# Fitting a minibinder to a TrmH family methyltransferase

The surface this binder covers is built from short strands, the loops around them and the edges of nearby helices. It offers a small hydrophobic patch bordered by polar side chains and exposed backbone. It belongs to a putative TrmH family tRNA/rRNA methyltransferase from Eubacteriales, and the binder is an 82-residue protein that meets it with two helices.

The target sequence, possibly one domain of the protein: MVLTQISETGKHQGVIAYMAAYAYARVEDMLALAKEKGEDPFLILLDNIEDPHNLGAIIRTANLAGAHGVIIPKRRAVGLTATVAKTSAGALYYTPVAKVTNLVRTMEELKKEGLWFVCADMEGQEMYSLNLTGPIGLVIGSEGEGVGRLVKEKCDLIAGIPMKGQIDSLNASVAAGVLAYEVVRQKSCVKK

The starting binder: QSLRSVRRQIRATASNIESIAARMAEVMKELKKAKKKGKGSKKGKKKIRLYLRQLMWLMYFLIRQLIELARLQREARRLASQ

A model of the two together, with the target as the first chain:
């Protein structure tokens, strides 16, 4: 990649960043990253997220919240596209994204590594009452379909974001952000 | 604060308690298997320690959730008497 050092033209830097953003990581890379940092794993798993703007925003949020990776399934999901890369605001360079064949199987494997899975659902227990510390996977679904039944059944806990308005759901990327930052808040309290 | 809202939280909390209990049963089963297969190996001892830590967390969390359930049930009774 000899084009990386042409500083006065944002086109070349954007192209190189764009090309790098299409590389999928493995789930074990995320666990290795957490171990390297001396942190409990913090992963975000997505089900039924097909809007590239939502995926990009979630990847951006994952980076800023210190999540070690984002996991998407091969089916019923948007992949890494130009729109996702732009929406992520460069987060794709730093936050691993893995594409897996089966979320349930991946979750079962990660449970053996000690991870807890928390599904976002409006019918869930209020998130402030849940322990979201330790090795955790947050499972976020679409606004309409939510998290698929089999995936939800494999979650250990169902968490709800308290809502006082008249409509029943947040945008998926907003819900991911709210839950991710409750994880951040709780982890900050433990380190003290 | 409404009675309907508190009753919804009671159901969600009870459901999570059931999930914690199910995870405890699963971990206990895996711990038993790990003791039979992995006894004496470094990886086996690591698995045993991991499962024991998980059980301690599950018990602690279960107790905390039972306390929360009791709090919600008292609140529902209070609201129902208004």

Nothing here was tested at the bench: the structures and all effects on binding are a model's predictions. Each candidate adds mutations to the current lead, the best design so far, and is compared with it.

## The binder's tip and the central patch

What happens with Gln1Arg, at a loop residue that makes no lasting contact with the target? The candidate scores above the starting design and becomes the current lead. Arg1 makes no lasting contact either, so the interface does not explain the gain.

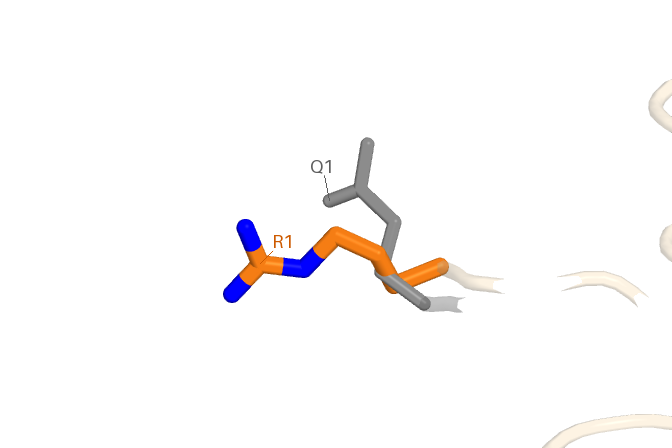
Gln1Arg, with no target residue near enough to draw; close-ups show the old side chain in gray, the new in orange and target residues in blue. Dashes in these pictures mark polar contacts in a single prediction; the description keeps to bonds found in a majority of the models.

How does Arg23Lys+Phe61Tyr fare? Arg23, on the first helix, forms a salt bridge with the target's Asp156 and hydrogen bonds to the backbone of Lys111 and Leu115. Phe61, on the second, lies against the target's Trp116, Leu130, Asn131 and Leu157. The pair is predicted to destabilize the complex severely, and the model cannot place the binder reliably. Lysine may be unable to reproduce arginine's spread of hydrogen bonds, or tyrosine's hydroxyl may suit the patch poorly; either could be responsible.

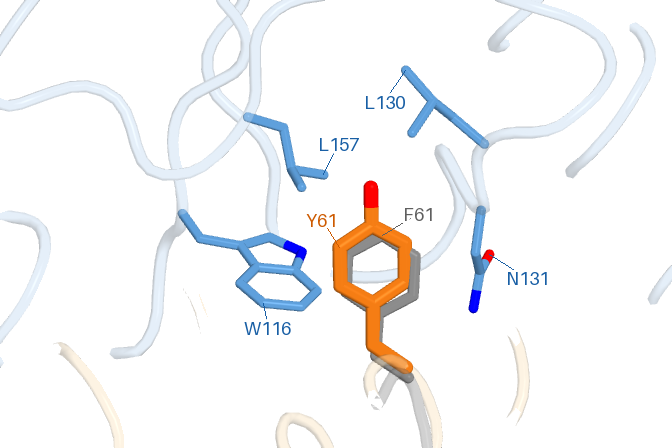
Phe61Tyr, overlaid on the earlier pose, with the target's Trp116, Leu130, Asn131 and Leu157.

What about Ala12Val, where the alanine rests against the target's Gly124 and Gln125? This candidate is far less likely to bind, by the model, and has no dependable pose. A branched side chain may be hard to fit so near the target's loop in this particular design.

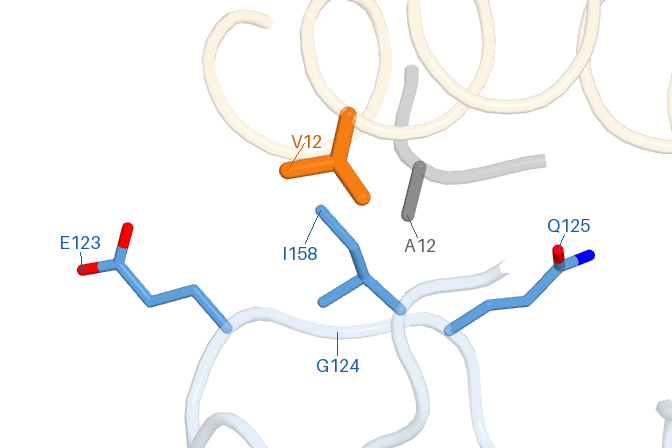
Ala12Val beside the target's Glu123, Gly124, Gln125 and Ile158.

What does Phe61Met do, replacing the ring that touches the target's Trp116, Leu130, Asn131 and Leu157? It is predicted to boost binding and is carried forward. Met61 touches just Trp116 and Asn131, so the gain does not come from reaching more residues. A flexible hydrophobic chain may settle here more easily than a rigid ring.

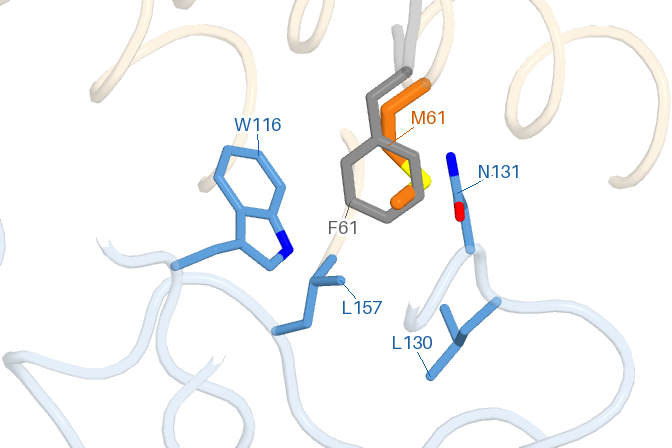
Phe61Met with the target's Trp116, Leu130, Asn131 and Leu157.

With Met61 in place, how does Ala12Val go, its alanine still against the target's Gly124 and Gln125? It scores far below the current lead, again without a reliable pose. Whatever methionine contributes, it does not make valine acceptable in this design.

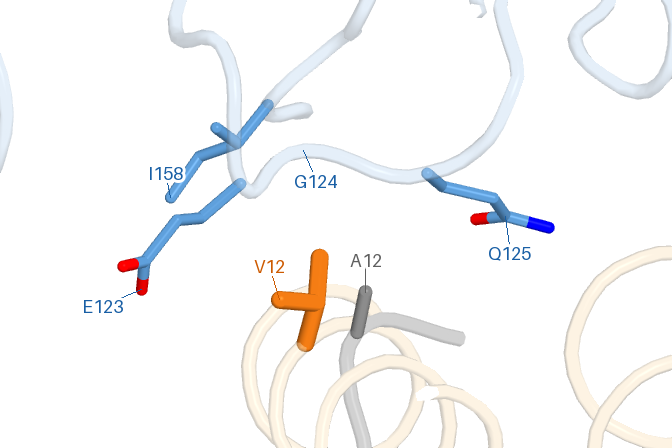
Ala12Val near the target's Glu123, Gly124, Gln125 and Ile158.

## Polar contacts and the area around the target's Trp116

What follows from Asn16Trp+Glu68His? Asn16 hydrogen-bonds to the target's Gln125 and the backbone of Ile158 while touching Leu157, and Glu68 hydrogen-bonds to the target's Ser129. The combination is predicted to be very harmful, leaving the binder's position unresolved. A bulky indole is unlikely to reproduce the small amide's two bonds, though this candidate alone cannot assign the blame.

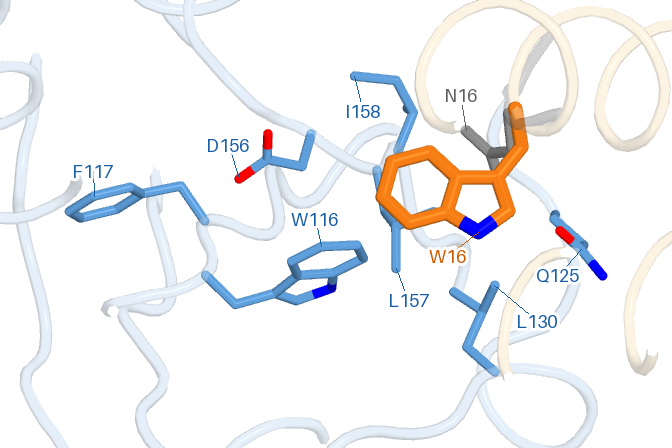
Asn16Trp, overlaid on the earlier pose, among target residues including Trp116, Gln125, Leu157 and Ile158.

And Trp57Pro+Glu68His, which alters the same partner of the target's Ser129 and removes a ring lying on the target's Trp116, Asn131 and Thr133? The candidate scores about level with the current lead, which stays. Pro57 has no persistent contact, while His68 keeps the hydrogen bond to Ser129. Trp57 therefore seems dispensable, and the tolerance of His68 points to Asn16Trp as the likely problem in the previous pair.

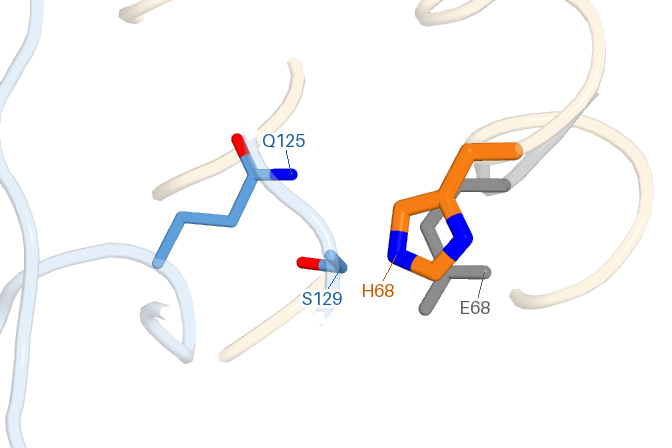
Glu68His with the target's Gln125 and Ser129.

Where does Leu58Arg+Glu68Asp lead, given that Leu58 leans on the target's Trp116 and Glu68 bonds to its Ser129? The pair is predicted to diminish binding and is dropped. Arg58 still meets Trp116, but Asp68 only grazes Gln125 and Ser129. The shorter acid's lost hydrogen bond could be the cost, as could a long, charged side chain beside the hydrophobic patch.

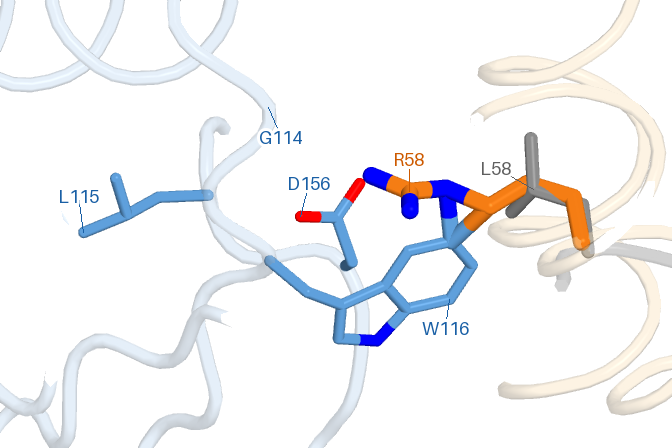
Leu58Arg with the target's Gly114, Leu115, Trp116 and Asp156.

What does the model make of Arg23Asp? Arg23 pairs with the target's Asp156 and bonds to the backbone of Leu115, but also sits near the like charge of Lys111. The mutation is predicted to destabilize the complex greatly, and no trustworthy pose emerges. Aspartate cannot donate that hydrogen bond and would probably repel Asp156. Together with the lysine-containing candidate, this suggests that the site favors arginine itself.

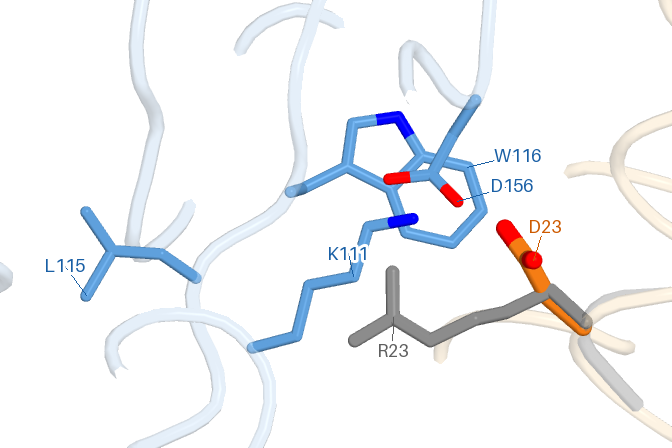
Arg23Asp, overlaid on the earlier pose, with the target's Lys111, Leu115, Trp116 and Asp156.

How does Ser15Arg+Leu58Gly turn out, when Ser15 has no regular partner and Leu58 rests on the target's Trp116? It scores far above the current lead and takes its place. Arg15 brushes the target's Ile158, and Gly58 hardly meets Trp116. Elsewhere, the binder's Ser19 gains a hydrogen bond to the backbone of the target's Asp156, and its Trp57 reaches Gly134. Removing bulk may let the helices seat better, or arginine's reach may help, but neither mutation is tested alone.

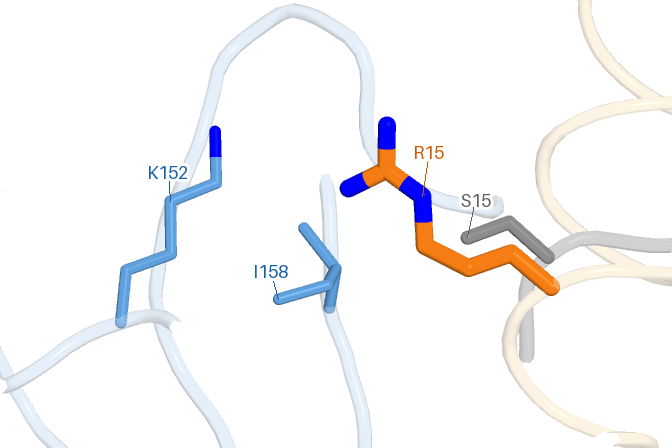
Ser15Arg with the target's Lys152 and Ile158.

## The rim and the packing against the target's Leu157

Does Ala14Lys matter, at a first-helix position with no stable target contact? It is predicted to be harmless but no real help, and is not kept. The binder's Ser19 now also rests against the target's Asp156, but Lys14 finds no partner, probably because it points away from the interface.

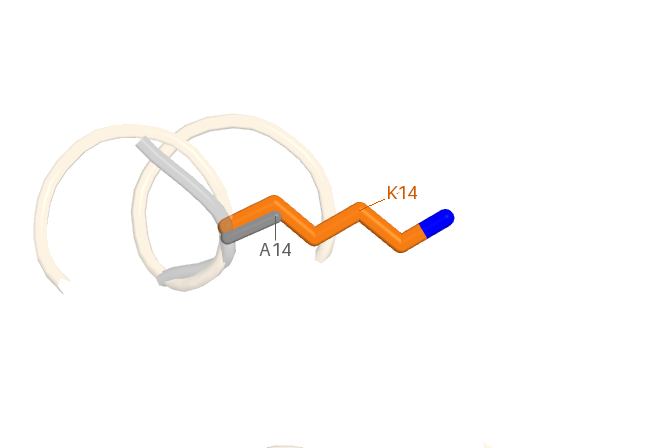
Ala14Lys, with no target residue near enough to draw.

What comes of Trp57Asn, now that the ring spans the target's Trp116, Asn131, Thr133 and Gly134? The candidate is about as likely to bind, by the model, and the current lead stands. Asn57 touches only Trp116, while the binder's Arg64 gains a bond to the backbone of the target's Tyr128 and Ser19 rests against Asp156. As with proline, the ring's broad contact appears to be optional.

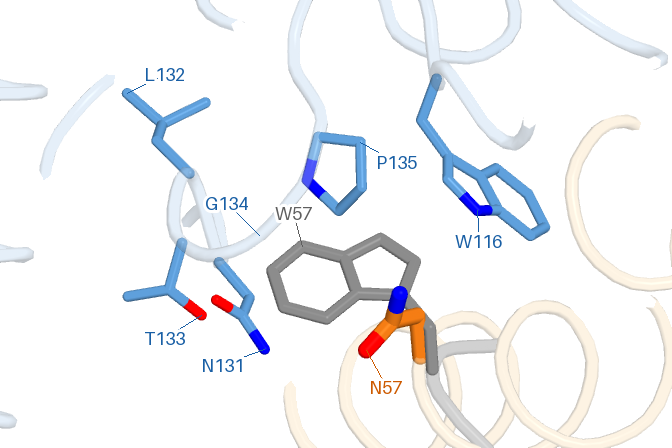
Trp57Asn with the target's Trp116 and its loop from Asn131 to Pro135.

What is the effect of Ile20Val+Arg64Ala? Ile20 sits on the target's Trp116 and Leu157, while Arg64 only skims its Asn131. The pair is predicted to stabilize the complex and becomes the current lead. Val20 keeps both partners, Ala64 lightly touches Ser129 and Asn131, and the binder's Met61 now reaches Leu157. Some contacts go: those of the binder's Gln9 and Thr13 with Gln125 are reduced, as is Arg23's packing against Asp156. Smaller side chains may allow a snugger hydrophobic fit, though the credit cannot be divided.

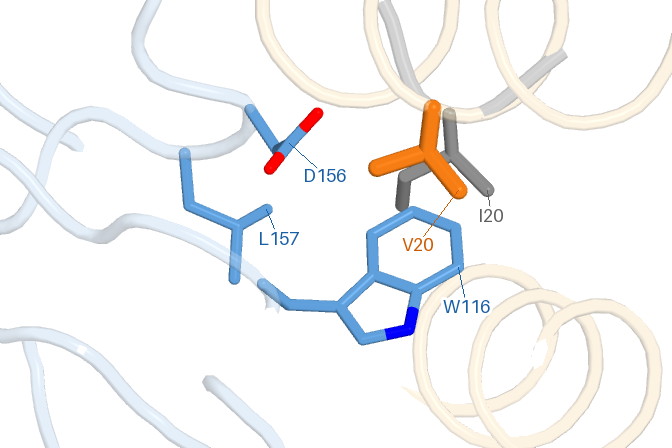
Ile20Val with the target's Trp116, Asp156 and Leu157.

## The target's loop from Gly124 to Asn131

How does this lead respond to Ala12Val+Tyr60Arg, with Ala12 on the target's Gly124 and Gln125 and Tyr60 just grazing its Asn131? The pair is predicted to leave binding much the same and is set aside. Val12 keeps alanine's contacts and adds Ile158, while Arg60 remains marginal. Valine is now accommodated, through either Arg60 or the mutations already adopted.

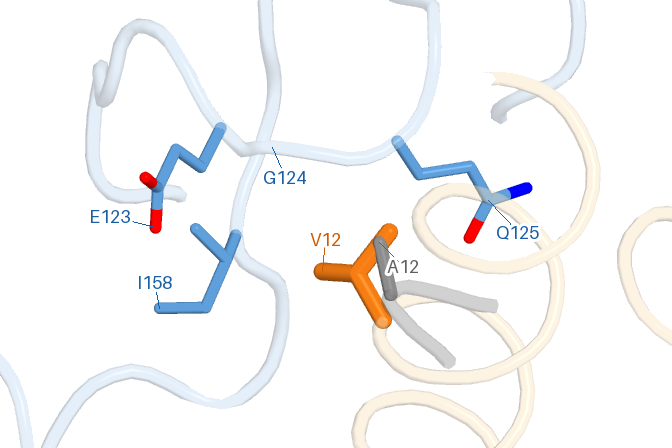
Ala12Val with the target's Glu123, Gly124, Gln125 and Ile158.

What about Ala12Val by itself, at that same contact with the target's Gly124 and Gln125? It scores roughly even with the current lead, which is retained. Val12 again adds Ile158, so Arg60 is not needed for the tolerance. The mutations adopted since valine's early tests may have shifted the helix slightly or made the predicted interface robust enough to absorb it.

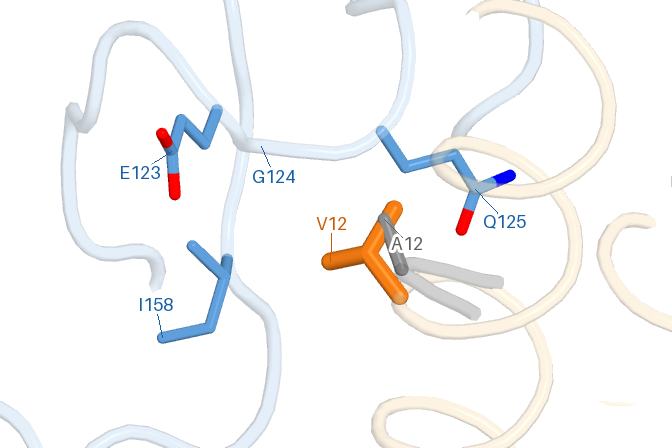
Ala12Val alongside the target's Glu123, Gly124, Gln125 and Ile158.

How does Ala12Val+Glu68Asn compare, with Ala12 on the target's Gly124 and Gln125 and Glu68 resting on its Ser129? It is predicted to be harmless, without displacing the current lead. Val12 reaches Ile158, Asn68 hydrogen-bonds to Ser129, and the binder's Gln65 bonds to Gln125. The binder's Lys46 also comes near the like-charged target Lys35. These changes may offset one another or simply count for little.

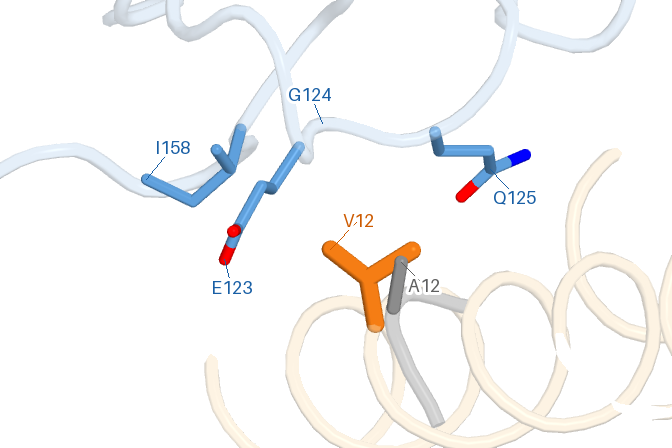
Ala12Val next to the target's Glu123, Gly124, Gln125 and Ile158.

## What this surface wants

The best design carries Gln1Arg+Ser15Arg+Ile20Val+Leu58Gly+Phe61Met+Arg64Ala. It scores far above the start, and the model is confident of its interface.

Its sequence: RSLRSVRRQIRATARNIESVAARMAEVMKELKKAKKKGKGSKKGKKKIRLYLRQLMWGMYMLIAQLIELARLQREARRLASQ

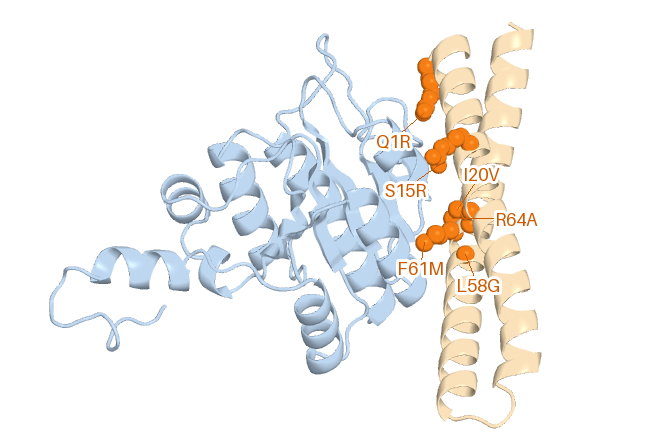
The final complex, with the target pale blue, the binder pale orange and side chains that differ from the start as orange spheres.

The predictions favor a polar first helix that engages the target's exposed backbone. In the final model, the binder's Arg23 bonds to the backbone of Lys111 and Leu115 and pairs with Asp156, while its Asn16 links Gln125 to the backbone of Ile158. Its Gln9, Arg15 and Ser19 add backbone bonds at Gly124, Glu126, Cys155 and Asp156. Keep arginine at 23 and a small amide at 16, and avoid an acid at 23 in particular.

Over the target's Trp116 and Leu157, the model prefers modest hydrophobic side chains: methionine at binder position 61 and, as parts of paired changes, valine at 20 with glycine nearby at 58. Tyrosine at 61 and arginine at 58 appear only in candidates that score lower. Alanine is the safer choice at 12, since valine is tolerated only in the later design and brings no predicted gain.

Binder positions 14, 57 and 60 appear permissive, and 68 accepts glutamate, histidine or asparagine against the target's Ser129, with aspartate more doubtful. Across the surface, the predictions favor precise hydrogen bonds and an uncrowded hydrophobic center over added bulk.